# A minibinder against a polymorphic toxin immunity protein

The target was Immunity protein 8 of a polymorphic toxin system, possibly one domain of it: MKVYKGDRTIDGVVVTVNDEPLPQRLDVKALSDDGFEWSFEGPASAQLSLAILVDHLGDEEKALRLYEPFMEEVVANFSNEWVLTSDDIDEAIDALSEGTS

The starting design was an 87-residue minibinder: GKEVVMKKLEKKFKKLVKKGYLKVEFEPGGIEIQYSFDVFIHVSYSERKQRIKVVIRYGDDIYRYEFKENEDDEAVNVVKEFLKEIQ

Predicted starting complex, target first:
């Protein structure tokens, strides 16, 4: 069970998984070189979405298929502080995969 | 689609923004306006939802608005009125 957290601080954004820095995973796909963002759609929010999904799924090809809708439905709707668990991610993915349900 | 809607929005927002804003960027992913240290505005178009999305971050508060594709003037006006109120 993993817990992802984000906080927008005066010194910048902080994103962790189980209290450790979340890797950006530019090696999988370099969507943004400006770090992570959220609360709106954009390249930095897409990068965060990809990084979360790659870390959670351990499956880069699946993460690459899902990160855009995941950004639109989850990451773009975050508040300045947010917490996302592995179970939350599974529920979101199920909603996206069934798309129709 | 998205390119047409964003071009219209960019043209109108260029008329709204002034020198003195901390940062203004017009990018394919959206319009980013850092008005001041505590006021950030993002404007984009979601093709999947077919909506113009306006997000205004004011300190710890986030205000979100959606407009139809043909409501670009309304989207600009929401930002304009917000900036007028905080001056």

The site comprised the target's loop from Ser39 to Gly42, a helical stretch bearing the acidic Glu72 and Glu73, and the following loop through Asn80. The binder approached it with a β-sheet and adjoining loops. All structures and outcomes here reflect a prediction model's reading of the interface, and none was measured in a laboratory.

Each variant was made from the baseline, the best design up to that point, and replaced it only if predicted to be better.

## The acidic helix and the surrounding contacts

The R48K variant was assessed, and the predicted verdict was detrimental. Arg48, in a binder loop, had rested against the target's Glu72 and Glu73 and formed salt bridges with both. Lysine kept the charge but scarcely reached either. Arginine's longer side chain and broad guanidinium group probably suited the task of spanning two carboxylates.

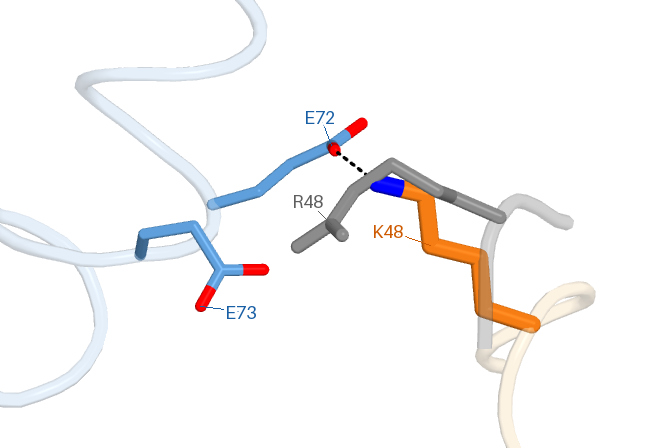
The R48K change beside the target's Glu72 and Glu73, with the old side chain gray, the new one orange and target residues blue. In every panel, a dashed line is a polar contact in that particular model; the discussion ignores those that don't recur across predictions.

Modeled together, G29F, R48A, I62Q and R64F appeared to impair binding severely. No reliable pose emerged. The changes removed the Arg48 salt bridges, replaced the Ile62 that lay against the target's Ser79, and took away the Arg64 hydrogen bonds to the backbone of the target's Ser39, Ala76 and Phe78. The damage could not be assigned to any one change.

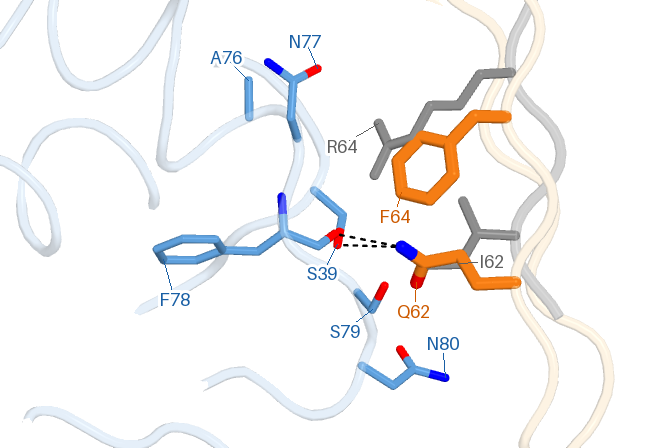
R64F and I62Q near the target's Ser39 and Ala76 through Asn80.

Against the baseline, a variant with F40L, R48Y, K49R and G59F was predicted to be the weaker binder. Its placement was uncertain, so the new contacts could not be read. Previously, the binder's Phe40 had met the target's Phe40, Lys49 had paired with the target's Glu73, and the Gly59 backbone had hydrogen-bonded to the target's Asn80. Losing the charge at position 48 was one plausible cause among several.

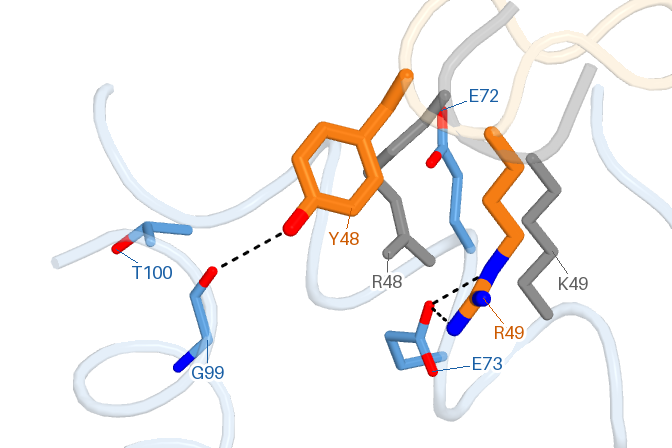
R48Y and K49R with the target's Glu72, Glu73, Gly99 and Thr100.

For F40W, R48E, K49R and G59V in combination, the computed verdict was strongly detrimental. The same four positions had changed, and again the complex could not be modeled with confidence. Glutamate at position 48 would be expected to repel the target's two glutamates, although its effect was not isolated.

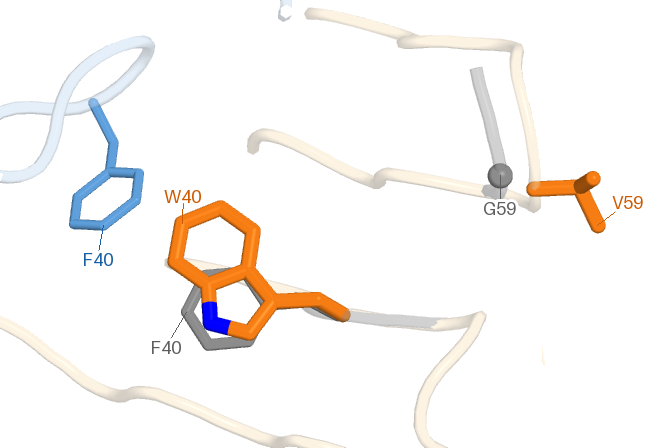
F40W and G59V, laid onto the earlier design's pose, with the target's Phe40.

## The center and edge of the sheet

When H42Y was modeled, it appeared to enhance binding greatly, and it entered the baseline. On the binder's third strand, His42 had contacted the target's Phe40 and hydrogen-bonded to the backbone of its Glu41. Tyrosine kept only the Phe40 contact. Elsewhere, the binder's Ser46 gained a hydrogen bond to the target's Glu72, while the binder's Phe40 and Arg48 ceased to pack against the target's Phe40 and Glu72, respectively. The larger ring may have fitted the aromatic surface better, but the contacts alone did not explain so large a gain.

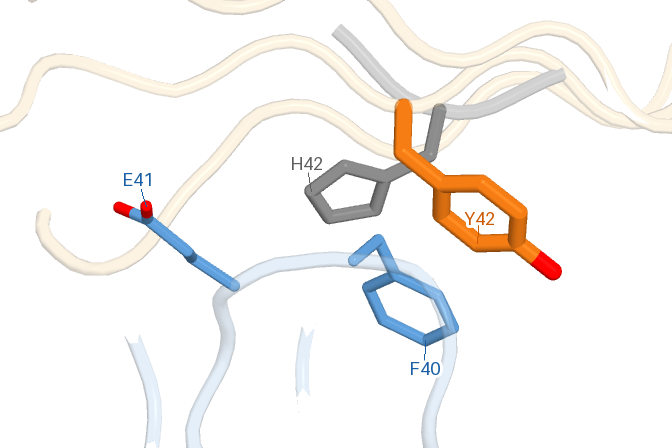
H42Y beside the target's Phe40 and Glu41.

The E27W variant was predicted to bind about as well as the baseline. Glu27, on the binder's first strand, had made no lasting contact, whereas tryptophan lay against the target's Pro43. Aromatic rings often pair well with proline, but this added contact brought no evident benefit.

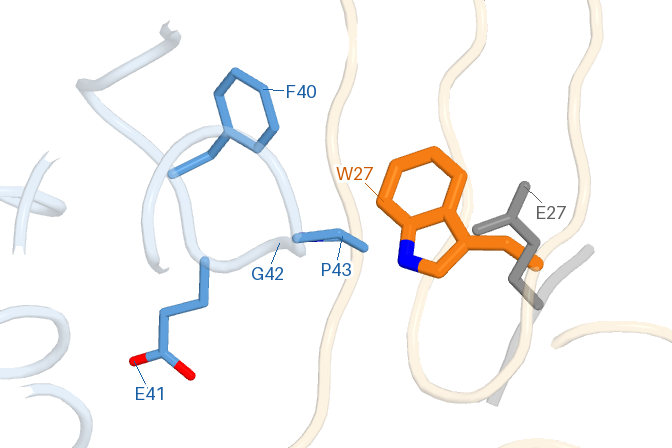
E27W near the target's Phe40, Glu41, Gly42 and Pro43.

## The target's Ala76 to Asn80 segment

The prediction for R64K was unfavorable. In this baseline, Arg64 on the binder's fifth strand hydrogen-bonded to the backbone of the target's Ala76, Asn77 and Phe78. Lysine bonded only to the Ala76 backbone and to Asn77, and the binder's Ile62 lost its hold on the target's Ser79. The binder's Glu25 also came close to the target's like-charged Asp34. A guanidinium group can serve several carbonyls at once, which lysine's single amino group apparently could not match.

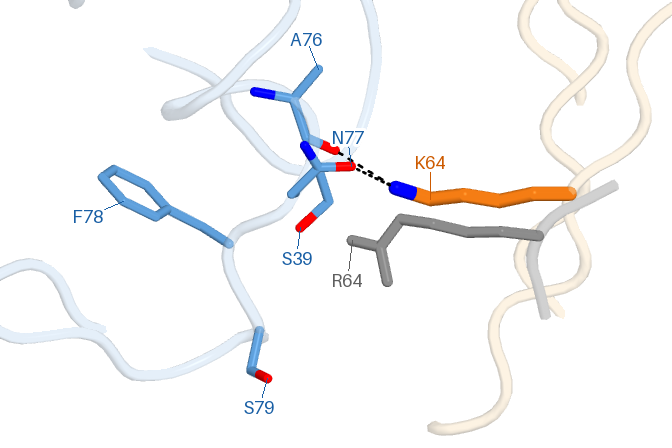
R64K with the target's Ser39 and Ala76 through Ser79.

In the model, I62V appeared to weaken binding. Valine, one carbon shorter, lost the contact that isoleucine had made with the target's Ser79, and the neighboring binder residue Arg64 lost its bond to the target's Asn77 backbone. This position seemed to need enough length to reach the loop.

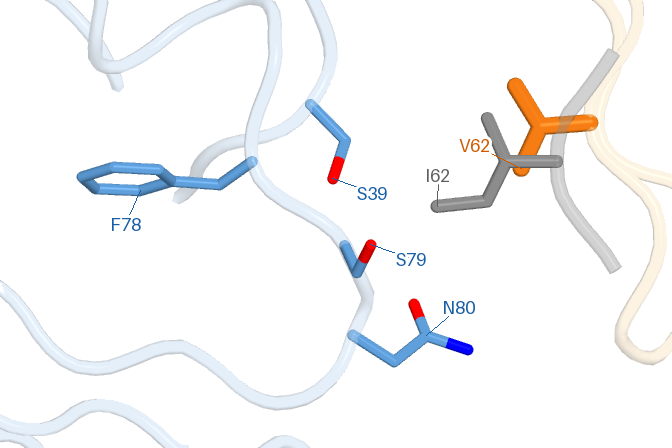
I62V near the target's Ser39, Phe78, Ser79 and Asn80.

## The target's Asp34 and the wider interface

Compared with the baseline, E25K was predicted to be the stronger binder, and it was carried forward. Glu25, on the binder's first strand, had lacked a stable partner. Lysine formed a salt bridge with the target's Asp34, so reversing the charge probably turned an idle position into a useful one.

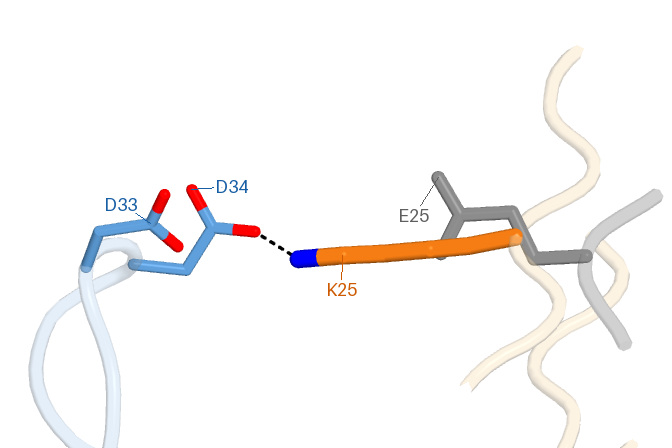
E25K beside the target's Asp33 and Asp34.

A variant combining K25Y, G29A, Y42F and K53Q was predicted to be highly detrimental. It yielded no dependable pose. The binder had given up the lysines that paired with the target's Asp34 and Glu41, lost the Tyr42 hydroxyl and gained a methyl group near the target's Pro43. These effects could not be separated.

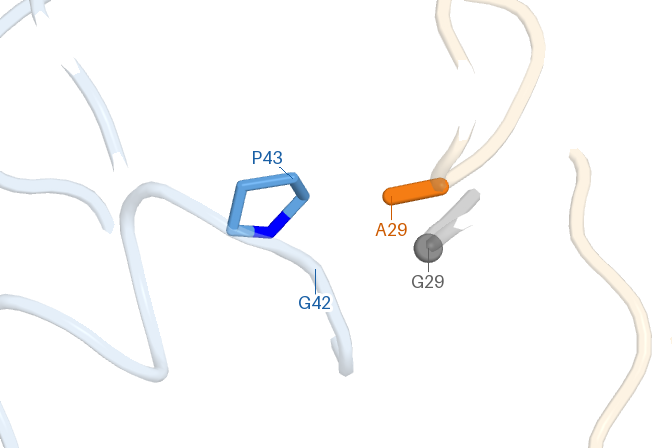
G29A near the target's Gly42 and Pro43.

The model next received R48I, V55W, R57I and R64S, which appeared to impair binding greatly. The pose shifted. Ile48 contacted only the target's Pro69, with no salt bridges, and Ser64 made no steady contact. The binder also lost its contacts with the target's Ser79 and Asn80. Trp55 and Ile57 both lay against the target's Phe40, but this nonpolar packing apparently could not replace the lost polar anchors.

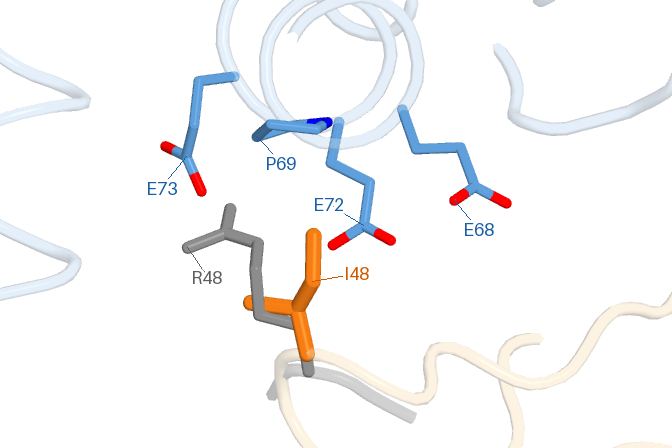
R48I with the target's Glu68, Pro69, Glu72 and Glu73.

Relative to the baseline, the variant with K23R, G30K, R48N and I62N was expected to bind far more weakly. No credible pose was found. The binder's Lys23 and Gly30 had only grazed the target, whereas Arg48 and Ile62 had made established contacts. The asparagines were therefore reasonable suspects, though neither was tested alone.

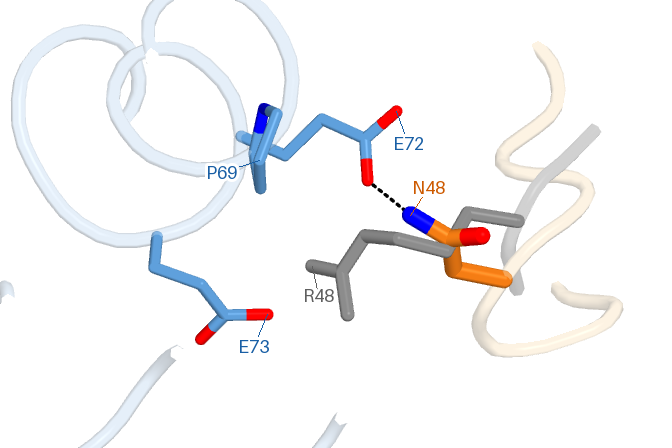
R48N near the target's Pro69, Glu72 and Glu73.

## The Phe40 loop and its flanks

The computed effect of V55M was inconsequential. Val55, on the binder's fourth strand, already touched the target's Phe40, and methionine extended the contact to Ser39. The binder's Phe40 and Tyr42 also gained packing, but Arg64 lost its bond to the target's Ser39 backbone. The gains and the loss may have canceled.

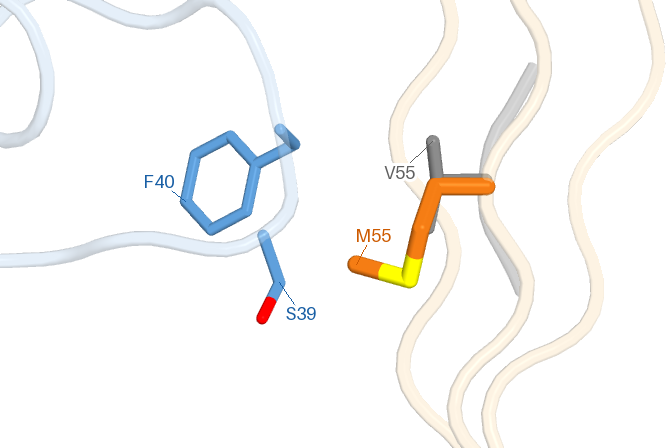
V55M beside the target's Ser39 and Phe40.

Modeled alone, R48M appeared to weaken binding sharply. Methionine lay against the target's Pro69, Glu73 and Leu96 but could form neither salt bridge. Farther away, the binder's Ile62 and Arg64 lost contacts with the target's Ser79, Asn77 and Phe78. Together with R48K, this suggested that position 48 needed both charge and reach.

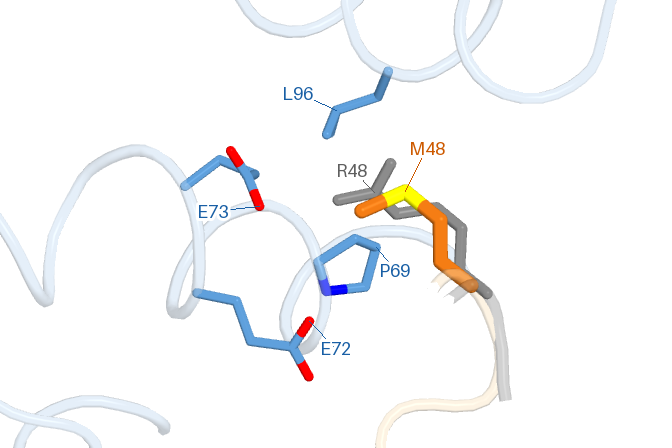
R48M, with the old binder laid onto the new pose, near the target's Pro69, Glu72, Glu73 and Leu96.

The K53H variant was predicted to be as good a binder as the baseline. Lys53, on the binder's fourth strand, had formed a salt bridge with the target's Glu41, which histidine only brushed. The binder's Lys49 gained a hydrogen bond to the target's Glu72 backbone. Either that bond compensated or the bridge had contributed little.

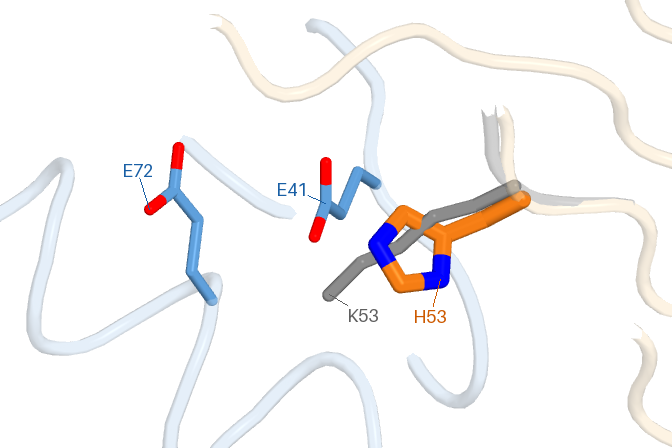
K53H with the target's Glu41 and Glu72.

The predicted verdict on G30L was beneficial, and the change joined the baseline. Gly30, on the binder's second strand, had made only glancing contact with the target's Pro43. Leucine nestled against both Pro43 and the target's Phe40. Covering these nonpolar groups probably outweighed the packing lost between the binder's Lys53 and the target's Glu41.

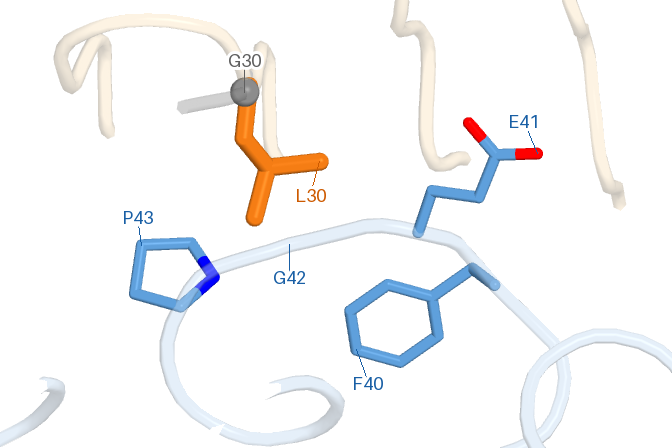
G30L against the target's Phe40, Glu41, Gly42 and Pro43.

## The rim of the site

As modeled, D60E left binding essentially unaffected. Asp60, in a binder loop, had hardly touched the target's Asn80. Glu60 formed a backbone hydrogen bond to it, but the binder's Gly59 lost its own, so one bond seemed simply to replace another.

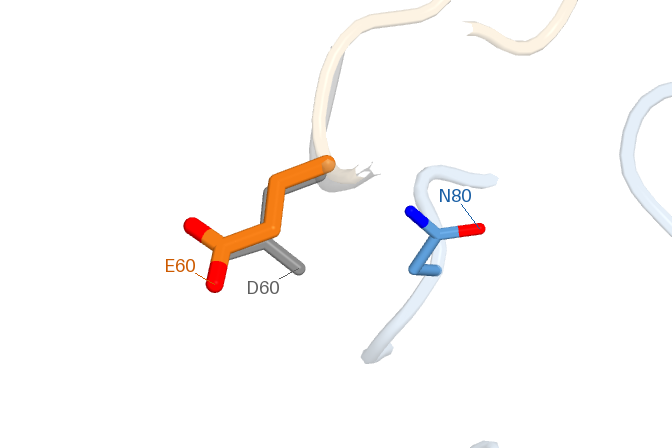
D60E beside the target's Asn80.

Set against the baseline, S44Q was predicted to be a much weaker binder. Ser44, on the binder's third strand, had stood at the limit of contact with the target's Glu41. Glutamine pressed against it, and the binder's Ser46 lost its hydrogen bond to the target's Glu72. The longer side chain may have held the two surfaces slightly apart.

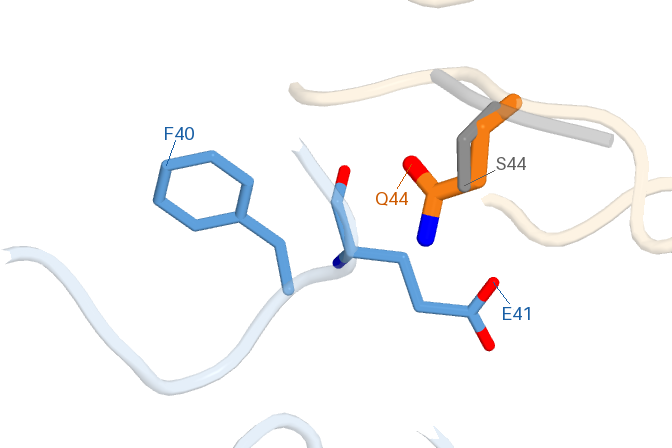
S44Q near the target's Phe40 and Glu41.

Evaluated together, G1S, G29D, I62H and V76L were predicted to be beneficial, and all were kept. Binder positions 1 and 76 made no steady target contact before or after. Asp29 newly reached the target's Pro43. His62 preserved the contact with the target's Ser79 and added packing and a hydrogen bond with its Ser39. The binder's Asp60 also bonded to the target's Asn80, while Arg64 lost its bond to the Asn77 backbone. Histidine's polar ring plausibly suited the two serines, but no single change could be credited.

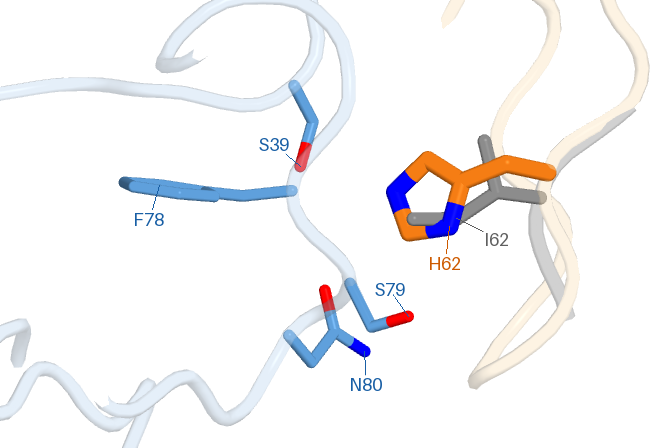
I62H among the target's Ser39, Phe78, Ser79 and Asn80.

## The assembled interface

The best design carried G1S, E25K, G29D, G30L, H42Y, I62H and V76L. It had a confidently modeled interface and was predicted to bind far better than the starting design.

Its sequence was: SKEVVMKKLEKKFKKLVKKGYLKVKFEPDLIEIQYSFDVFIYVSYSERKQRIKVVIRYGDDHYRYEFKENEDDEALNVVKEFLKEIQ

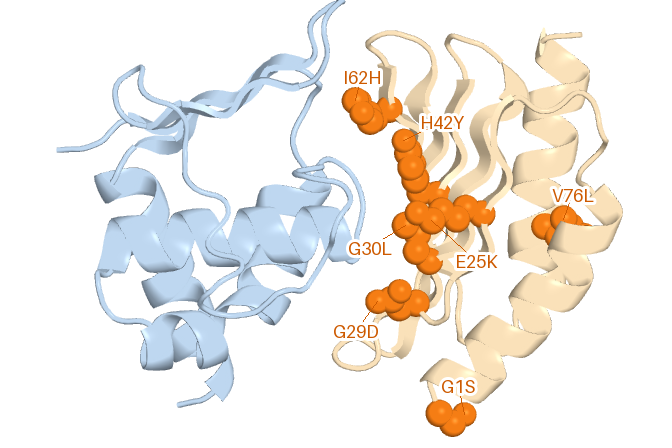
The whole final complex, with the target pale blue, the binder pale orange and the side chains that differ from the start as orange spheres.

The predictions favored two arginine anchors on the binder. Arg48 bridged the target's Glu72 and Glu73, and Arg64 bonded to the target's backbone at Ser39, Ala76 and Phe78. Lysine was a poorer substitute at both, and every variant that replaced either arginine fared worse.

Around the target's Phe40 and Pro43, the models preferred tyrosine at binder position 42 and leucine at 30, with valine or methionine acceptable at 55. They also favored lysine at 25, opposite the target's Asp34, and a side chain at 62 long enough to reach the target's Ser79, such as isoleucine or, within a group of changes, histidine.

They argued against shortening position 62 to valine, enlarging Ser44 to glutamine and trading the arginines' polar contacts for nonpolar packing. Added contact alone, as with Trp27, brought no predicted gain.